Researcher: The target is the PTS system glucose-specific EIIA component from Oceanobacillus iheyensis: MFKNLFKIKEREPKEITVVAPITGEIIPLEEVPDPVFAQKMMGEGVAVKPANGEVISPVDGEVKLVFQTKHAIIVEAENNAEILIHIGLDTVNLEGEGFTAHVKDGDIVKVGDKLMSFDIATIEEKATSSITPIIISNTDNVREVKNIKVTEVTAGENQILQVIN

The starting nanobody, numbered sequentially along its chain, is: EVQLVESGGGVVQPGGSLRLSCAASGFAVEDSSMYWYRQAAGIERELIAAILSDGMIAYVDSVKGRFTISRDNSENTMYLQMNSLRAEDTGLYYCARLVKERLNRNSSIIYLSWGQGTLVTVSS

Computed backbone of the complex, before any changes:
């Protein structure tokens, strides 16, 4: 019988809190009018119907990806949870119109740092919806996502999710 | 006129493969979020695969690793490659796309537009 030396791999057993990255009204994912988000096929989370077009970092961490067309951004939290902020629905079709990125891949960010600005009127006119899913997208590395009960949020102030690695 | 036309269904043995097509007209597949649903007898339609307008792809667990969604923008067609088919995969397969329809200056509705379906039968 062969015994391998086992290595006790220290997990990152950290819980992080996600704050609202956008000011507006919380929409349960199940109410997002895109079934892929509504049925949580992209992950657990919530959505926001934005009141304005400012996006701030919901966590301390690192910008993992600013999408080419700037309609979405992934921030990796300190516990390695990946937060996808998908600004609006079908907003890739704007080809960057109405979006301004304030960060780039690899930037270190803290809660409240400006990530993106967008024009709500442009999205409402030319895309499907301004409703913005906020998703924990790497479920393999996350044990639990808890939704914090809240209906109206201000960016950087309200907690919206707890993520346990 | 917007149309979605599924094809490629048929009878196949367990373990076999089929490729479904969803030919689109009246819109560009590359600009749309599009979906495959299936409906077994006596059951509500279930979403099984999605490709969003930005190319993000998602599957339900029961088909992960066996089914592959894709699109060909030059042929304006979405595909579902189905491998390792099982008896429980039998059903009517629909493609769908997300539609925004403006009702007036101040209101819109968002809904799924559907094809007619193509039948897949997995039997020995």
């Amino acid at each position: 019988m062969f015994k391998n030396l086992f290595k006790i791999k220290e997990r990152e057993p950290k819980e992080i809190t996600v704050v609202a990255p956008i000011t507006g009204e919380i929409i349960p994912l199940e109410e997002v009018p895109d079934p892929v988000f509504a049925q949580k096929m992209m992950g657990e989370g919530v959505a926001v119907k934005p009141a304005n077009g400012e996006v701030i970092s919901p966590v301390d961490g690192e910008v993992k990806l600013v999408f080419q067309t700037k309609h979405a951004i992934i921030v990796e939290a300190e516990n390695n949870a990946e937060i996808l902020i998908h600004i609006g629905l079908d907003t890739v079709n704007l080809e960057g119109e109405g979006f301004t990125a304030h960060v780039k891949d690899g930037d270190i960010v803290k809660v409240g740092d400006k990530l993106m600005s967008f024009d709500i009127a442009t999205i409402e006119e030319k895309a499907t919806s301004s409703i913005t899913p906020i998703i924990i997208s790497n479920t393999d590395n996350v044990r639990e996502v808890k939704n914090i009960k809240v209906t109206e949020v201000t960016a950087g102030e309200n907690q919206i999710l707890q993520v346990i690695n | 006129e917007v149309q979605l036309v599924e094809s490629g269904g048929g009878v196949v043995q367990p373990g076999g493969s089929l490729r479904l097509s969803c030919a689109a007209s009246g819109f560009a597949v590359e600009d749309s979020s599009m979906y495959w649903y299936r409906q077994a007898a006596g059951i509500e339609r279930e979403l099984i695969a999605a490709i969003l307008s930005d190319g993000m792809i998602a599957y339900v667990d029961s088909v992960k690793g066996r089914f592959t969604i894709s699109r060909d923008n030059s042929e304006n067609t979405m595909y579902l490659q189905m491998n390792s088919l099982r008896a429980e995969d039998t059903g009517l397969y629909y493609c769908a796309r997300l539609v925004k329809e403006r009702l007036n200056r101040n209101s819109s509705i968002i809904y799924l537009s559907w094809g007619q379906g193509t039948l897949v039968t997995v039997s020995s």

Modeller: Every structure and outcome here comes from computational prediction, not from measurement.

Researcher: What do D31Y in CDR1 and S108P in CDR3 do?

Modeller: Predicted affinity increases, and this variant becomes the baseline. Binder Tyr31 keeps the backbone hydrogen bond that aspartate makes to target Asn93, while position 108 has no lasting contact either way. The contacts do not explain the gain.

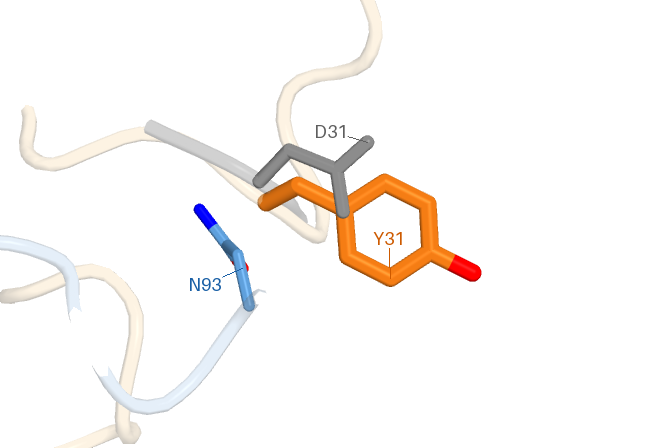
D31Y beside target Asn93, with the old side chain gray, the new one orange and target residues blue. These views use one predicted model apiece and draw its polar contacts as dashes; the text goes by what most predictions agree on, which may be fewer bonds.

Researcher: And S53D in CDR2 with L98Q in CDR3?

Modeller: The pair is predicted to be strongly deleterious, so the baseline stays. Binder Ser53 hydrogen-bonds to target Asp90; aspartate bonds to target Asn93 instead and puts a negative charge near Asp90, which may repel it. Binder Gln98 trades leucine's packing against target Asp34 for a bond to the neighbouring Pro33 backbone.

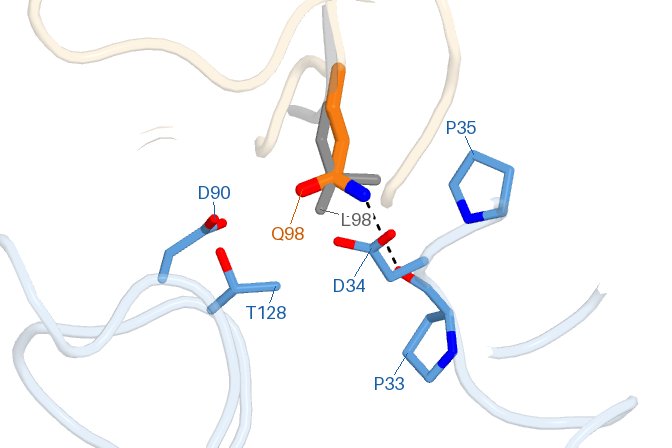
L98Q with target Pro33, Asp34 and Pro35.

Researcher: What about R102P and I109K, both in CDR3?

Modeller: They are expected to help slightly, and both are carried forward. Binder Pro102 gives up arginine's hydrogen bond to the backbone of target Glu125, and neither residue at 109 steadily engages the target. That bond appears dispensable, but the contacts offer no reason for the improvement.

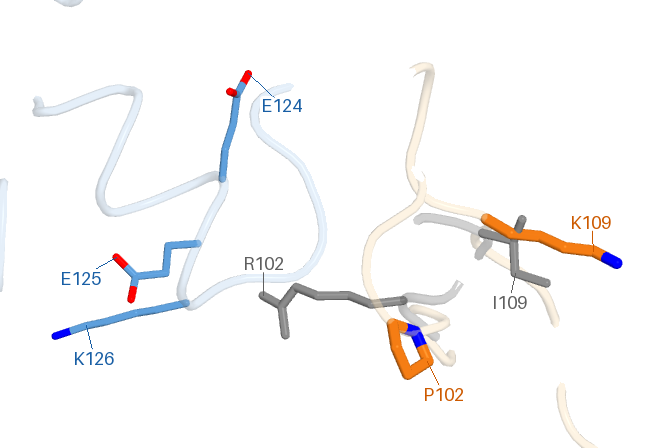
R102P and I109K with target Glu124, Glu125 and Lys126.

Researcher: How does S53D fare alongside L103G in CDR3?

Modeller: Predicted affinity decreases, and neither is kept. Binder Asp53 bonds to the backbone of target Thr91 and Val92 but again sits near Asp90, while binder Tyr31 loses its bond to target Asn93. Position 103 makes no consistent contact, so charge repulsion is the likelier cause.

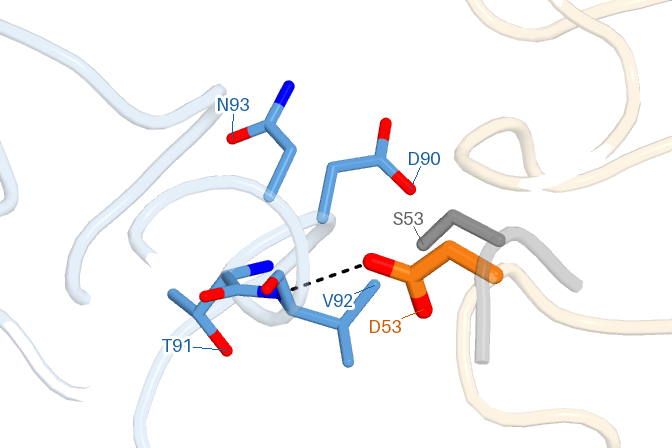
S53D among target Asp90, Thr91, Val92 and Asn93.

Researcher: Suppose CDR3 takes L98Q and K100T.

Modeller: That is expected to hurt badly. Binder Lys100 lies against target Thr128 and reaches the backbone of Glu124 and Ala127; the shorter threonine bonds only to Thr128. Binder Gln98 again gives up packing on target Asp34. Either loss could matter, and the baseline stands.

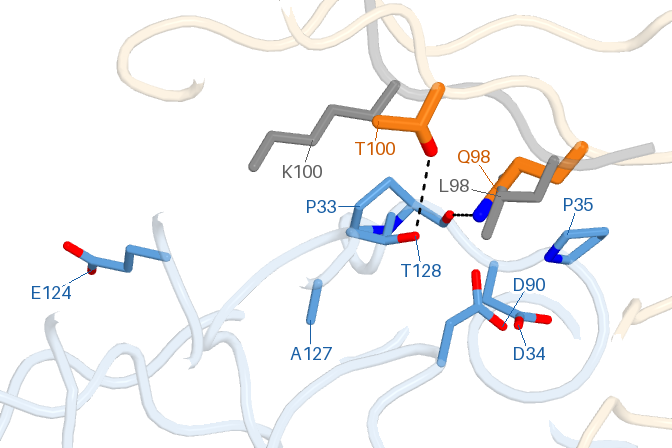
L98Q and K100T with target Pro33, Asp34, Glu124, Ala127 and Thr128.

Researcher: What happens with D54I in CDR2 and L98Y?

Modeller: Predicted affinity falls sharply, so both are dropped. In the baseline, binder Asp54 hydrogen-bonds to target His71 and His86, which an isoleucine side chain cannot do, and tyrosine adds bulk where leucine meets target Asp34. The variant cannot be placed reliably, leaving its contacts unknown.

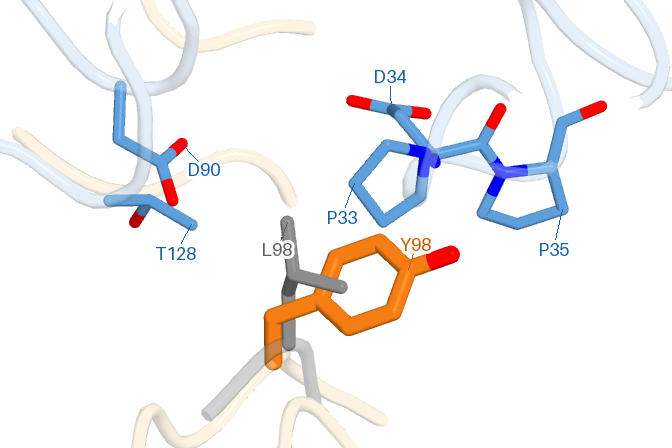
L98Y with target Pro33, Asp34 and Pro35.

Researcher: And S53D together with K100T?

Modeller: This variant is predicted to be deleterious and is set aside. Binder Asp53 again lies close to target Asp90. Binder Thr100 gains a hydrogen bond to that aspartate, but binder Ser33 loses its own, and lysine's bonds to the target backbone disappear.

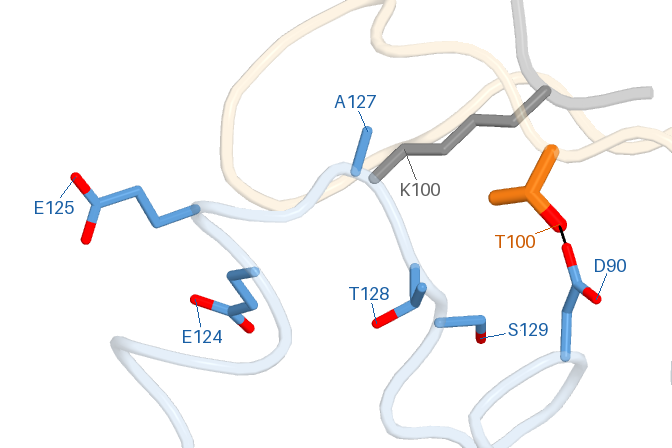
K100T with target Asp90, Glu124, Ala127 and Thr128.

Researcher: What about S53Y and K100N at those same positions?

Modeller: They are expected to hurt, leaving the baseline unchanged. Binder Tyr53 spreads over target His86, Asp90, Thr91 and Val92, and binder Asn100 bonds to target Asp90 and Thr128. These additions apparently cannot repay the lost hydrogen bonds of binder Tyr31, Ser33 and Lys100.

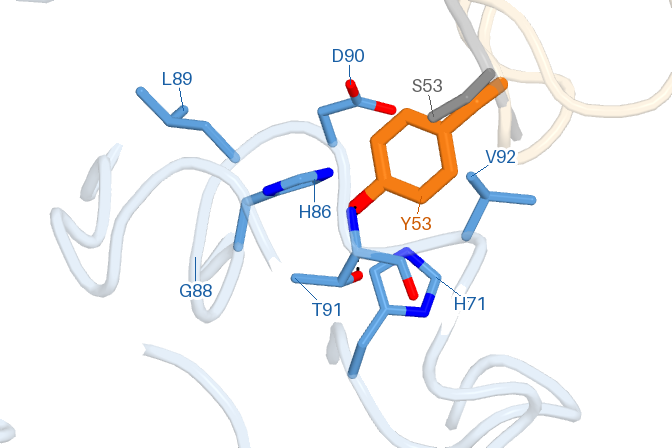
S53Y with target His86, Asp90, Thr91 and Val92.

Researcher: Take M56I in CDR2 with K100T, L103G and L112F in CDR3.

Modeller: Predicted affinity decreases greatly, and none is retained. Binder Ile56 still touches target Met42, binder Phe112 still meets target Pro35, and position 103 stays uninvolved. Threonine again lacks lysine's reach, and binder Leu98 loses target Asp34, though no single substitution can be blamed.

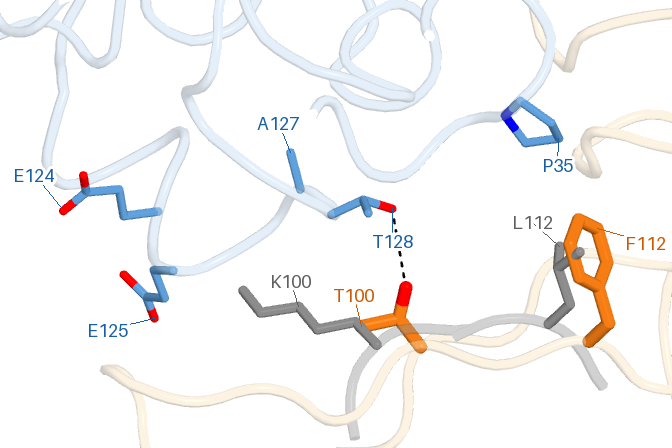
K100T and L112F with target Pro35, Glu124, Ala127 and Thr128.

Researcher: What of S33Y in CDR1, S53K and Y59M in CDR2, and K100Q?

Modeller: The set is predicted to be highly deleterious and is discarded. It replaces both binder serines that bond to target Asp90, along with Lys100; binder Tyr59 only grazes target Met41 to begin with. The new arrangement is too uncertain to interpret.

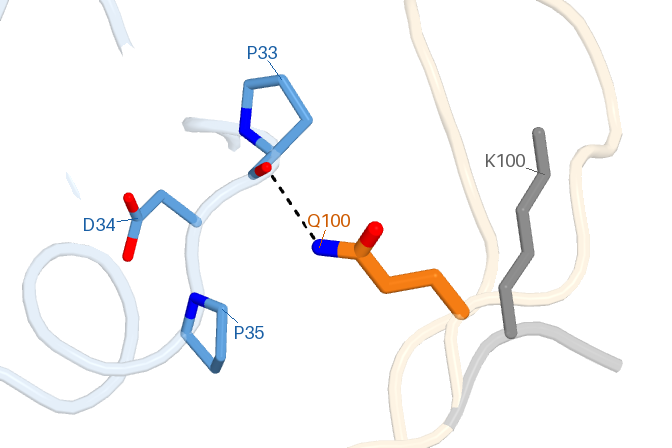
K100Q with target Pro33, Asp34 and Pro35, the old binder overlaid on the new pose.

Researcher: How about S33T and S53D, with G55I in CDR2 and V99I in CDR3?

Modeller: Together they are predicted to be beneficial, and all four enter the baseline. Binder Thr33 keeps serine's hydrogen bond to target Asp90, adding packing and a backbone bond. Binder Ile55 covers hydrophobic target Leu65 and Phe67, where glycine offers nothing. Binder Asp53 now rests against Phe67 too, which may spare it repulsion from Asp90. Elsewhere in the binder, Ile99 makes no stable contact and Asp54 loses its bonds to the target histidines. The credit belongs to the combination.

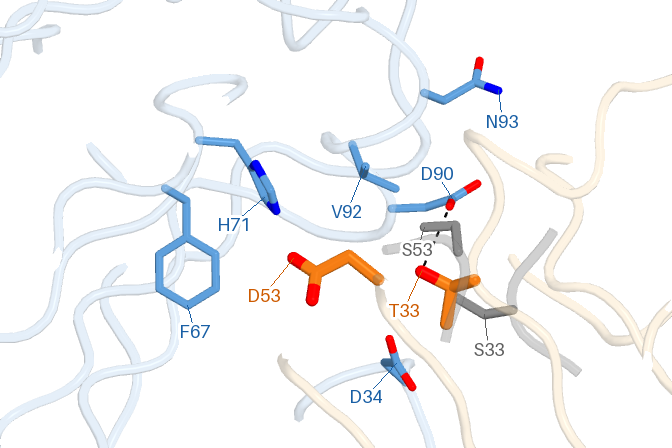
S33T and S53D with target Phe67, His71 and Asp90.

Researcher: What do M56V and A58G in CDR2 do?

Modeller: They are expected to hurt considerably and are not adopted. Binder Met56 reaches target Met42, Phe67, Leu84 and His86, whereas valine misses the last two. Binder Gly58 lacks the methyl group that rests on target Met41. Both substitutions plausibly leave a hydrophobic surface underfilled.

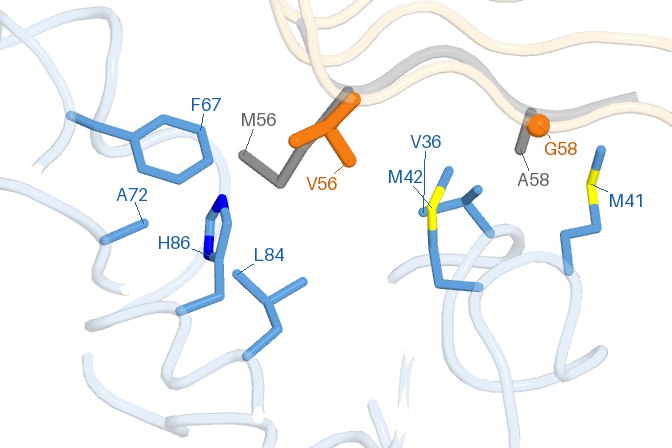
M56V and A58G with target Met41, Met42, Phe67, Leu84 and His86.

Researcher: And M56V paired with Y31W?

Modeller: Predicted affinity probably decreases, so the baseline holds. Binder Trp31 keeps the backbone bonds to target Asn93, exchanges target Val92 for Thr69 and adds a bond to Glu95. Binder Val56 again falls short of target Leu84 and His86, which may outweigh anything tryptophan adds.

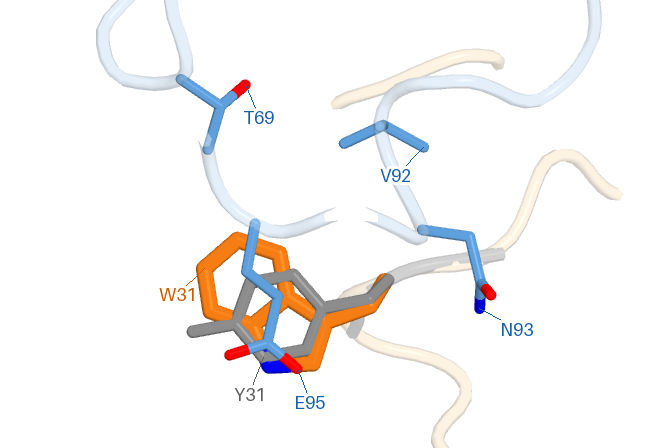
Y31W with target Thr69, Val92, Asn93 and Glu95.

Researcher: What if A58G comes with L52I, also in CDR2?

Modeller: That is predicted to be deleterious, and neither stays. Binder Leu52 touches target Val36 and Phe37, but the differently branched isoleucine keeps only Phe37. Target Met41 again loses packing from binder positions 58 and 60. A new salt bridge from binder Lys64 to target Asp140 seems insufficient compensation.

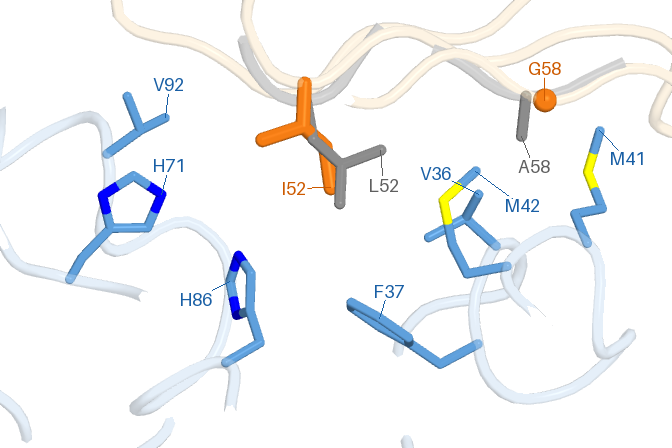
L52I and A58G with target Val36, Phe37 and Met41.

Researcher: Consider the reversions Y31D, D53S and I55G, plus E101R in CDR3.

Modeller: Predicted affinity drops, and the baseline remains. The binder shifts, and its previously uninvolved position 101 forms a salt bridge with target Asp90. However, binder Thr33 loses its bonds to Asp90, Asp31 and Ser53 only skim the target, and glycine abandons target Leu65 and Phe67.

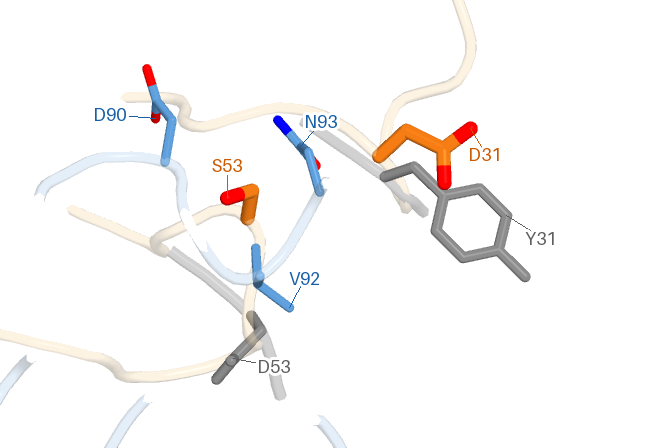
Y31D and D53S with target Asp90, Val92 and Asn93, the old binder overlaid on the new pose.

Researcher: How does I55W fare with I110N in CDR3?

Modeller: The variant is expected to hurt and is not kept. Tryptophan preserves contact with target Leu65 and Phe67, but polar binder Asn110 loses isoleucine's packing against target Pro33 and Thr128. Binder Lys100 also switches its backbone bonding to target Lys126. That points toward position 110, without clearing the bulkier tryptophan.

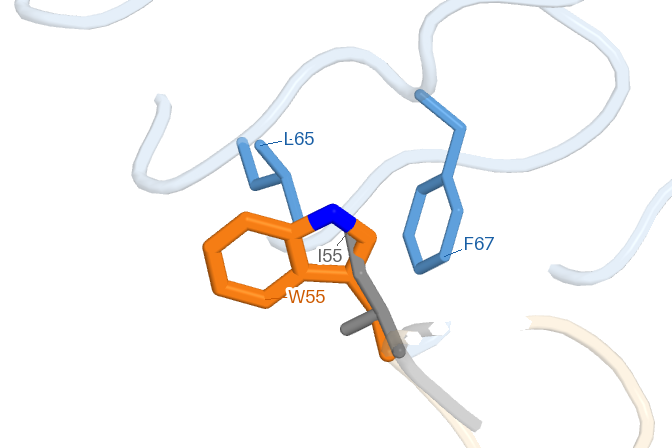
I55W with target Leu65 and Phe67.

Researcher: And the reversions I55G and P102R?

Modeller: A large decrease in predicted affinity rules them out. Binder Arg102 bonds to the backbone of target Glu124, Glu125 and Ala127, but isoleucine's packing vanishes, the binder moves, and its Asp53 returns near target Asp90. This suggests that Ile55 helps hold the arrangement in which Asp53 is tolerated.

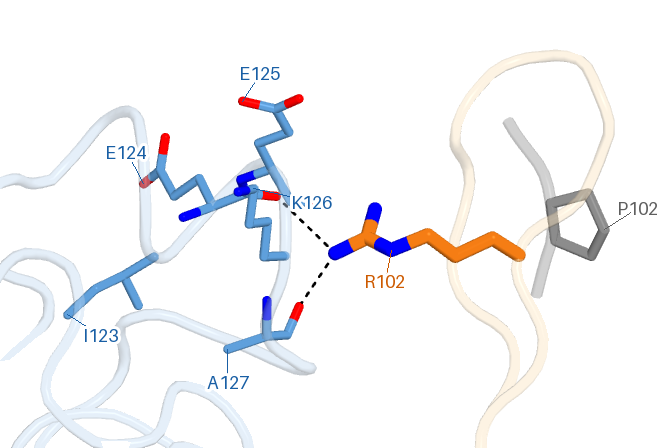
P102R with target Glu124, Glu125, Lys126 and Ala127.

Researcher: What about M56Y and Y59V?

Modeller: They are predicted to be strongly deleterious and are left out. Binder Tyr56 keeps target Met42, Phe67 and Leu84, gaining Ile74 but losing His86. Binder position 59 only brushes target Met41 either way. A rigid ring may fit this site less well than flexible methionine.

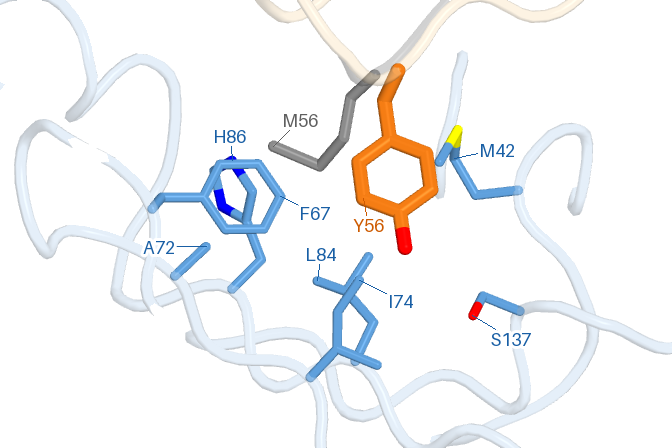
M56Y with target Met42, Phe67, Ile74, Leu84 and His86.

Researcher: Which design is best overall?

Modeller: The one carrying D31Y, S33T, S53D, G55I, V99I, R102P, S108P and I109K. Its predicted affinity is far above that of the start, and its interface is modelled with confidence: EVQLVESGGGVVQPGGSLRLSCAASGFAVEYSTMYWYRQAAGIERELIAAILDDIMIAYVDSVKGRFTISRDNSENTMYLQMNSLRAEDTGLYYCARLIKEPLNRNSPKIYLSWGQGTLVTVSS

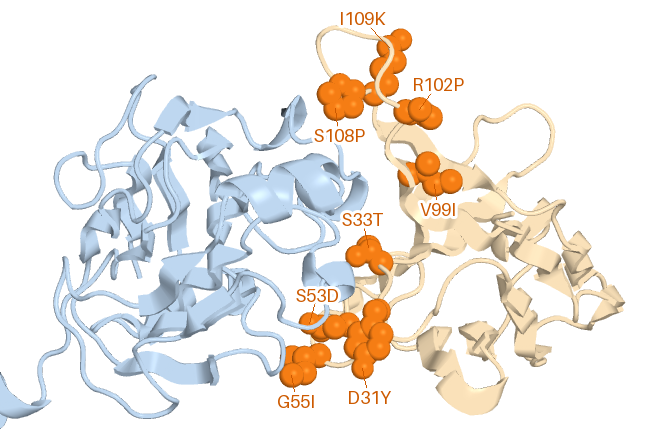
The whole final complex, with the target pale blue, the binder pale orange and side chains that differ from the start as orange spheres.

Researcher: What does this target want from a binder?

Modeller: The predictions favor closely fitted hydrophobic side chains from CDR2 and the nearby framework. Binder Leu52 covers target Val36 and Phe37, while binder Leu47, Ala58 and Val60 surround target Met41. Binder Ile55 lies on target Leu65 and Phe67, and the long, flexible binder Met56 reaches target Met42, Phe67, Leu84 and His86.

Around that core, they favor well-placed polar groups. Target Asp90 takes hydrogen bonds from the small binder Thr33 and a salt bridge from binder Arg97. Binder Tyr35 bonds to target Asp34, the backbone of binder Tyr31 to target Asn93, and the long binder Lys100 to the backbone of target Glu124 and Ala127. In CDR3, Leu98 and Ile110 add aliphatic packing.

The predictions disfavor variants that shorten Lys100, replace Met56 with a branched or aromatic residue, put glycine at 55 or 58, or make 98 or 110 polar. They also disfavor an acidic residue at 53 when it sits beside target Asp90. Because every variant combines substitutions, these preferences for individual positions remain inferences.